Tuning a nanobody against ribosomal protein L7A

A glutamate sits at the polar end of a largely helical site on ribosomal protein L7A from Hamiltosporidium, and much of the remaining surface is aromatic. The binder is a nanobody. Every structure and every shift in binding described here is a computed prediction, not a measurement.

Target sequence: MKQTLESDIFDIKKLEKEQSDKILNILKDSNSYLTTYNQLMNIYEDIHGKRVSYIFVCQDDIQHTFIFQHLPLFARHYNIKLYKFPKGTQKVIEKICNKKFVNIISIFKDDPITVKIEKIFLL

Starting nanobody: QVQLQESGGGLVQAGGSLRLSCTTSGRTGLIGQVSWFRQAPGEEREFVGAINTTGGSTYYADSVKGRFTISRDNAKNTFYLQMNSLKTEDTAVYYCAASFKFFVRNAEDYRYWGQGTQVTVSS

Co-folded model of the target and the binder:
């Protein structure tokens, strides 16, 4: 449920279509990322847990948005790059992951695919 | 990363009311859910209810529905458990607990706990 008063500070930057397509191709070649919100939170509750570099969400594909209001503060606190996929991307991601209801992808900081993803955002 | 402290426990007659407080400190903006649990002597901790910090939705164990209400103050650091129509079987140590996760009900899902506050309901 979105809160209109503070919603502007919780806007998640949308990927351009080309960026989204490149990220999806990287995800096809790996299965080393997290696919649920609670998986991500669980590792961060452990101070010695692994850390992530990027979070990608399917915010525009879903109506249950309260976790997406929490994520911008979380990402800012931990210096994580947070983006959303264009609308319609969730079905593609579910096929890539072979899982239903995938709405978040978290990339581990020490995973080699982080470097591939970083290159997408460099001009 | 999160510290919690309960207060407001005490002795109350059956049929009476009591309000518990849970004051949070540390990385409170990262809390996704605050829950109350209770534990009677010789028993396991029992889930009482929870509040999501985004949007404020609540849910409760069947044994307390309609009698207990969880709320949060506007400063976002204090959570309350309003207990009405108290019964002798409500006698327990009450704990507040916090997690970065959402929709978790088991004590094992919570990393952060207060020390507890005693509630005694006399007949």
């Amino acid at each position: 449920m979105k809160q209109t008063l503070e919603s502007d500070i919780f806007d998640i930057k949308k990927l351009e279509k080309e960026q989204s397509d490149k990220i999806l191709n990287i995800l096809k070649d790996s299965n080393s990322y997290l696919t649920t919100y609670n998986q991500l939170m669980n590792i961060y509750e452990d101070i010695h847990g692994k850390r992530v570099s990027y979070i990608f969400v399917c915010q525009d594909d879903i109506q249950h948005t309260f976790i997406f209001q929490h994520l911008p503060l979380f990402a800012r606190h931990y210096n994580i790059k947070l983006y959303k996929f264009p609308k319609g991307t969730q079905k593609v991601i579910e096929k890539i992951c072979n899982k239903k209801f995938v709405n978040i992808i978290s990339i581990f900081k020490d995973d080699p695919i982080t470097v591939k993803i970083e290159k997408i955002f460099l001009l | 990363q999160v510290q919690l402290q309960e207060s407001g426990g005490g002795l109350v007659q059956a049929g009476g009311s009591l309000r518990l407080s849970c004051t949070t400190s540390g990385r409170t903006g990262l809390i996704g859910q605050v829950s109350w649990f209770r534990q009677a002597p010789g028993e396991e901790r029992e889930f009482v209810g929870a509040i999501n910090t985004t949007g404020g939705s609540t849910y409760y164990a069947d044994s307390v529905k309609g009698r207990f209400t969880i709320s949060r103050d506007n400063a976002k650091n204090t959570f309350y458990l309003q207990m009405n129509s108290l019964k002798t079987e409500d006698t327990a140590v009450y704990y507040c607990a916090a997690s970065f996760k959402f929709f978790v009900r088991n004590a094992e899902d919570y990393r952060y706990w207060g020390q507890g506050t005693q509630v005694t309901v006399s007949s």

Residues are numbered sequentially along each chain, so the glutamate is target E45. The binder's CDR3 loop meets it and reaches across to target F66, which CDR2 also touches. CDR1 lies against target H70, F74, H77 and Y78. Each step alters the incumbent, the best design so far.

1. Should K101F with R111K go into the affinity-maturation round? No; the pair seems to undermine predicted binding severely. In the incumbent, binder K101 forms a salt bridge with target E45 and a hydrogen bond to N42, while binder R111 bonds to the E45 backbone. The variant cannot be placed reliably. Phenylalanine lacks lysine's charge, a plausible cause, though R111K may contribute.

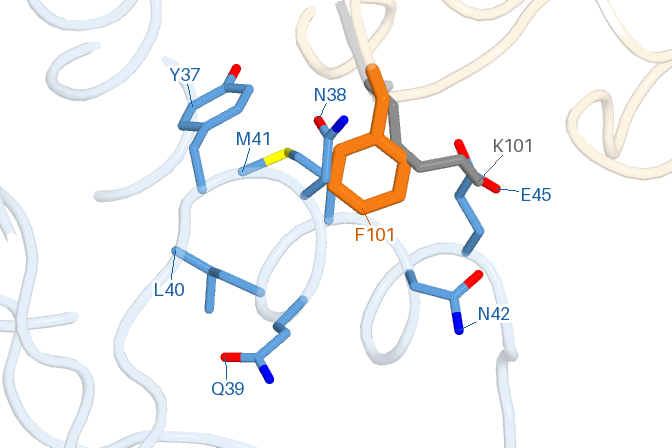
K101F is laid onto the incumbent's pose near target N38, M41, N42 and E45, with the old side chain gray, the new one orange and target residues blue. Dashes in these pictures mark polar contacts in a single prediction; some don't hold up in repeat predictions, and the text doesn't count them.

2. Does L30D with Y112D help or hurt? It hurts predicted binding badly. Binder L30 rests against target F74, H77 and Y78, and binder Y112 hydrogen-bonds to the backbone of target E45. No dependable complex emerges afterward. One aspartate would face aromatic rings and the other an acidic patch, so either could be responsible.

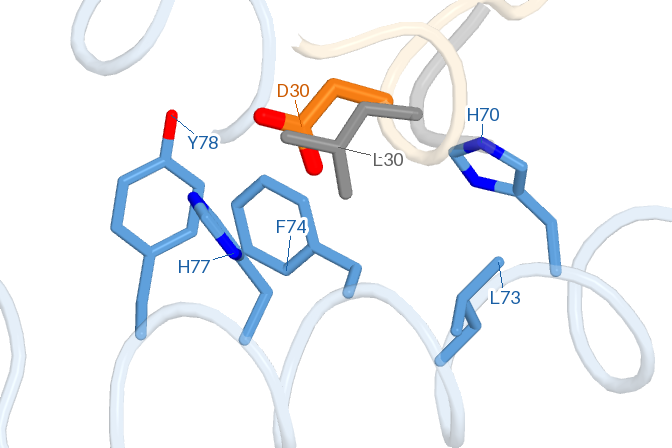
L30D is overlaid on the incumbent's pose beside target H70, F74, H77 and Y78.

3. True or false: with V104I, the nanobody no longer binds as well as the incumbent. False; it is predicted to bind better, and V104I is kept. This CDR3 residue only grazes target N38 before and after, so the contacts do not explain the gain.

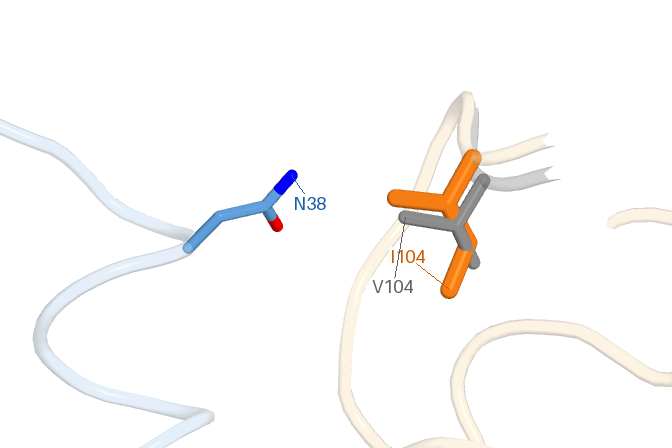
V104I appears beside target N38.

4. Should L30H with I31Q go into the maturation round? No; modelled binding falls sharply. Binder L30 lies on the aromatic patch and I31 brushes target H70, whereas the variant's placement is uncertain. Both changes make CDR1 more polar, which may suit these rings poorly.

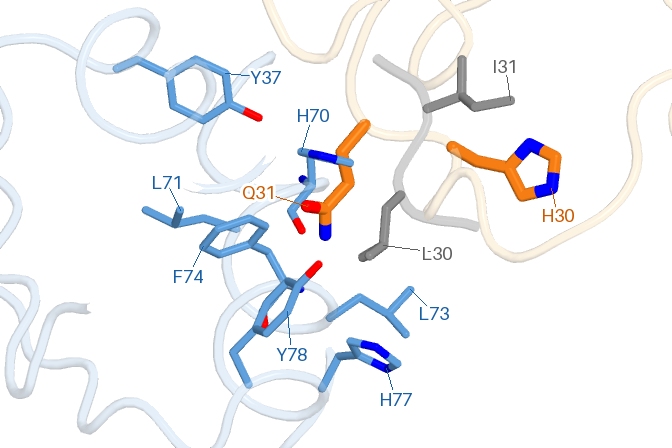
L30H and I31Q are laid onto the incumbent's pose near target H70, F74, H77 and Y78.

5. Does K101G with R111K help or hurt? It hurts greatly in the prediction, leaving no trustworthy pose. Glycine has no side chain to replace binder K101's contacts with target N38, N42 and E45. Binder R111, which leans on target E45, changes too, so the effects cannot be separated.

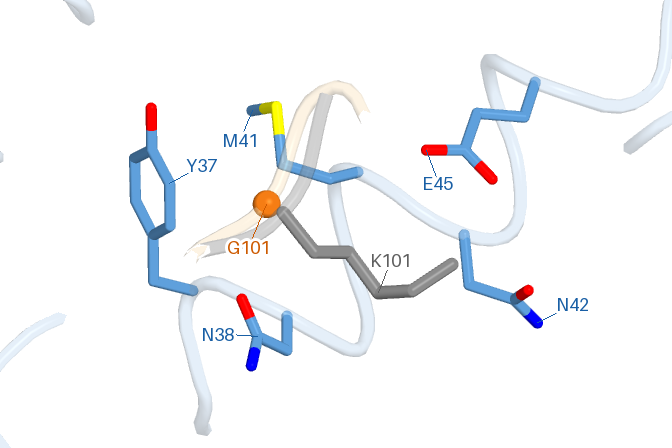
K101G is shown with target N38, M41, N42 and E45.

6. True or false: with S99T, binding falls short of the incumbent's. True; the variant is expected to bind less well and is set aside. Either hydroxyl in this CDR3 position hydrogen-bonds to target E45, and binder R111 even gains a bond to that residue's backbone. The contacts leave the decline unexplained.

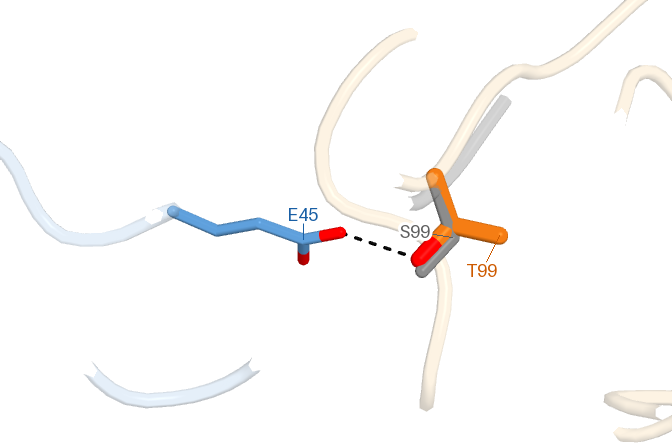
S99T appears next to target E45.

7. Should K101S with Y112H go into the maturation round? No; computed binding is far weaker, with no clear bound arrangement. Serine is short and neutral, unable to reproduce binder K101's salt bridge to target E45. Histidine may also disturb the packing and backbone hydrogen bond that binder Y112 makes with the same glutamate.

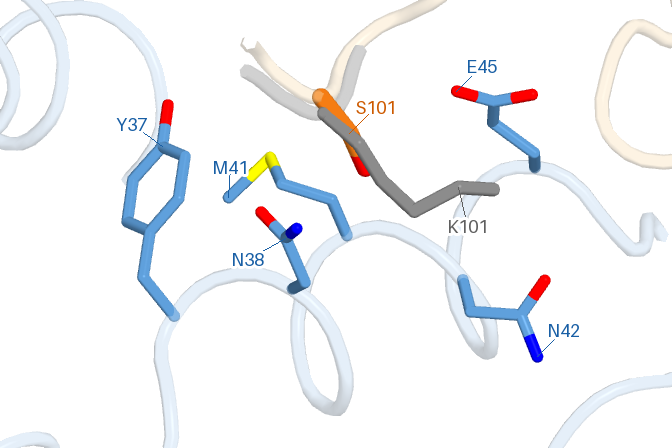
K101S is drawn among target N38, M41, N42 and E45.

8. Does R27H with T54I help or hurt? It hurts predicted binding heavily. In CDR1, R27 lies against target H77 and hydrogen-bonds to it, while histidine only skims H77 and Y78. In CDR2, isoleucine keeps threonine's contacts with target F66 and Q69. Elsewhere, binder Q1 loses its bond to target Y78, and binder F102 loses its bond to target N38 and its contact with I67. Although binder K101 gains packing against target N42, the pattern suggests a wider, unfavorable shift.

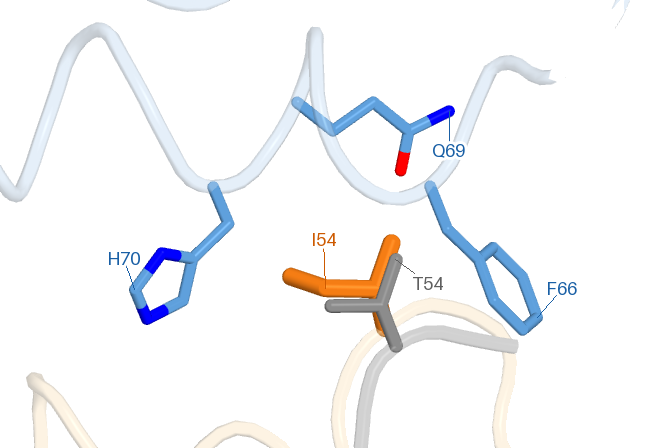
T54I is shown with target F66, Q69 and H70.

9. True or false: with R27H and I104N, the nanobody no longer matches the incumbent. True; it is predicted to bind far less well. Binder R27 engages target H77 and binder I104 lightly meets target N38, but the variant has no reliable pose to compare. R27H is common to this loss and the previous one, though never tested alone. The polar asparagine could also matter.

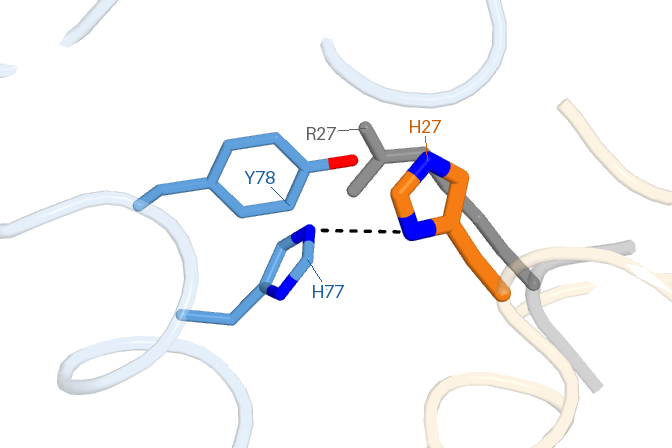
R27H appears beside target H77 and Y78.

10. Should T54S with K101R go into the maturation round? No; the pair seems to weaken modelled binding greatly. Serine stays against target F66 and trades packing on Q69 for a hydrogen bond. Arginine retains the salt bridge to target E45 and lies along N38, M41 and N42, but lacks lysine's hydrogen bond to N42. Precise geometry may matter beyond charge, though neither change is isolated.

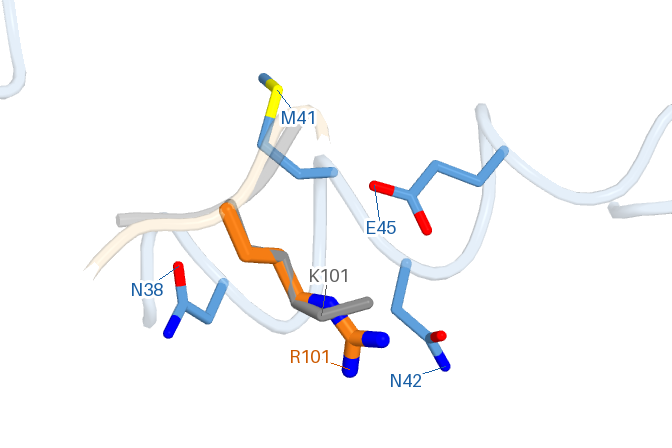
K101R is drawn with target N38, M41, N42 and E45.

11. Does T54S with F103Y help or hurt? It hurts, by the prediction. Serine again swaps packing on target Q69 for a hydrogen bond, and either ring at binder position 103 touches target F66. Losing threonine's methyl group or adding tyrosine's hydroxyl may be costly beside that nonpolar ring.

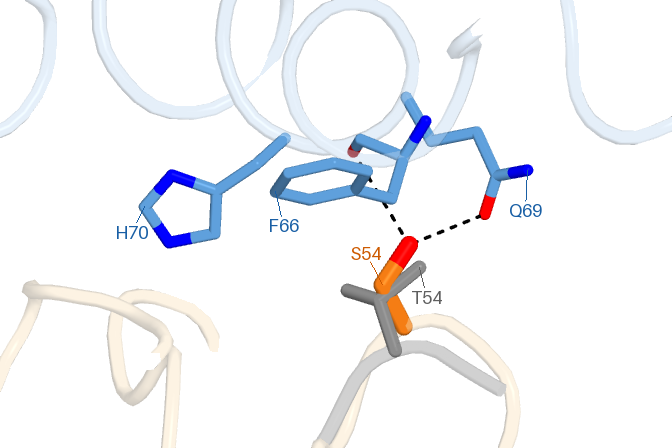
T54S appears near target F66, Q69 and H70.

12. True or false: with G29S and L30F, binding falls short of the incumbent's. False; predicted binding is better, and both changes carry forward. Binder S29 makes a backbone hydrogen bond to target H70, which glycine hardly reaches. Binder F30 loses leucine's backbone bond to H70 but adds target L73 to the contacts with F74, H77 and Y78. A broad ring plausibly covers this patch better, though the credit belongs to the pair.

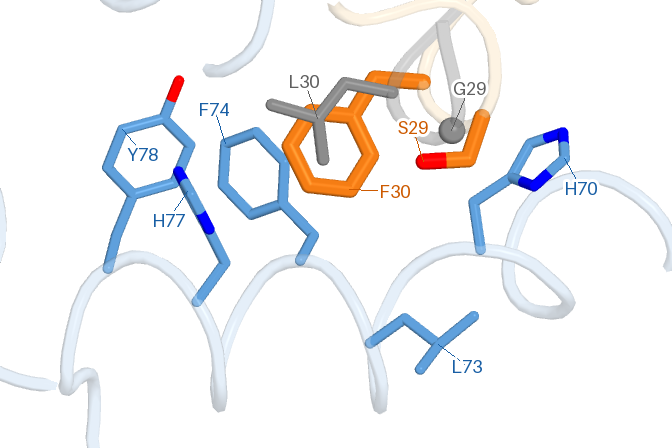
G29S and L30F are shown with target H70, L73, F74, H77 and Y78.

13. Should R27L with S99T go into the maturation round? Yes; the pair seems to boost predicted binding and joins the incumbent. Binder R27 now rests on target H77 without a hydrogen bond, and leucine makes only glancing contact with H77 and Y78. Binder T99 preserves the bond to target E45. Since S99T alone is unfavorable in step 6, R27L or the altered CDR1 background may account for the difference, but the contacts do not show how.

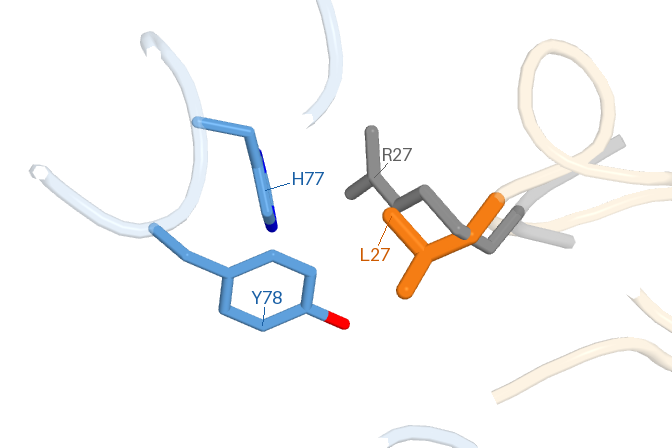
R27L is drawn beside target H77 and Y78.

14. Does F30L with F100I help or hurt? It hurts computed binding drastically, and no convincing complex remains. Binder F30 covers the aromatic patch, while F100 presses on target M41 and E45 and bonds to E45 through its backbone. Earlier incumbents tolerate leucine at position 30, so suspicion leans toward F100I, whose branched side chain may substitute poorly for a flat ring.

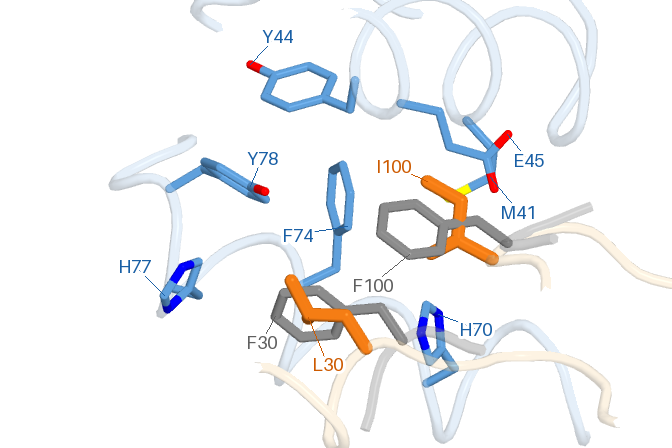
F30L and F100I appear with target M41, E45, F74, H77 and Y78.

15. True or false: with T54N and K101D, the nanobody no longer binds as well as the incumbent. True; expected binding is much poorer, and the pose is unresolved. Aspartate replaces the lysine paired with target E45, probably turning attraction into repulsion. Asparagine may also upset binder T54's fit against target F66 and Q69.

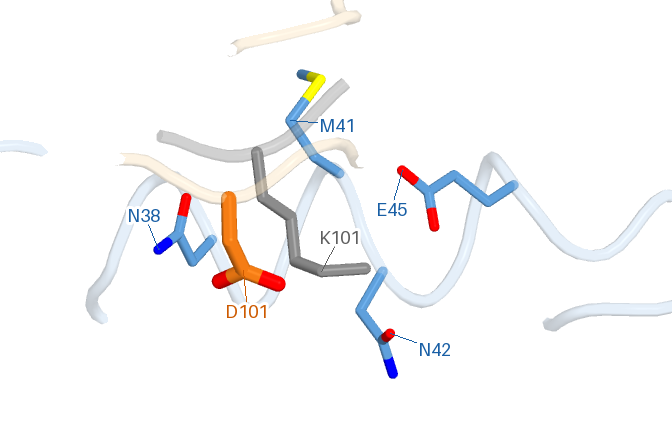
K101D is laid onto the incumbent's pose near target N38, M41, N42 and E45.

The best design overall comes from step 13 and carries R27L, G29S, L30F, S99T and V104I. It is predicted to bind far better than the start, with a confidently modelled interface.

Final nanobody: QVQLQESGGGLVQAGGSLRLSCTTSGLTSFIGQVSWFRQAPGEEREFVGAINTTGGSTYYADSVKGRFTISRDNAKNTFYLQMNSLKTEDTAVYYCAATFKFFIRNAEDYRYWGQGTQVTVSS

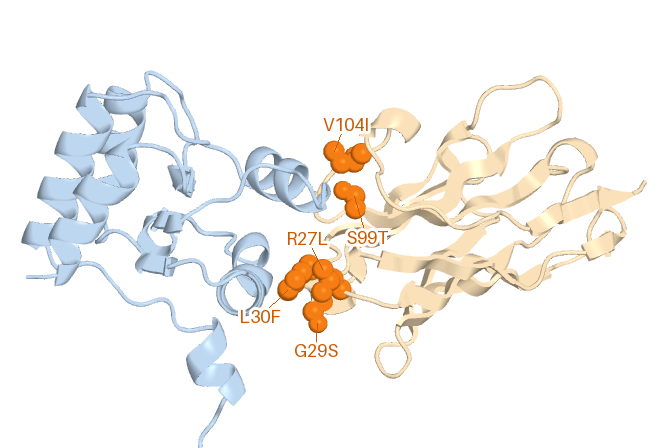
The whole final complex shows the target in pale blue and the binder in pale orange, with side chains that differ from the start as orange spheres.

What does this target want from a binder? The predictions favor a CDR3 built around target E45, with a salt bridge from binder K101, a hydroxyl at position 99, and packing and hydrogen bonds from F100 and Y112. Binder R111 adds a salt bridge to target D46. Every replacement of K101 fares badly, even arginine, although each comes with a second change.

On the aromatic surface, the favored design sets binder F30 against target L73, F74, H77 and Y78, while the backbones of binder S29 and I31 hold target H70. Binder T54, F102 and F103 gather around target F66, and framework Q1 links target Y44, E45 and Y78, though F102 and Q1 are never varied. Nonpolar L27 and I104 are favored in the binder despite scant contact.

The predictions argue against acidic side chains facing target E45, polar ones at binder position 30, and giving up binder T54 or F100. All of these cautions rest on paired changes.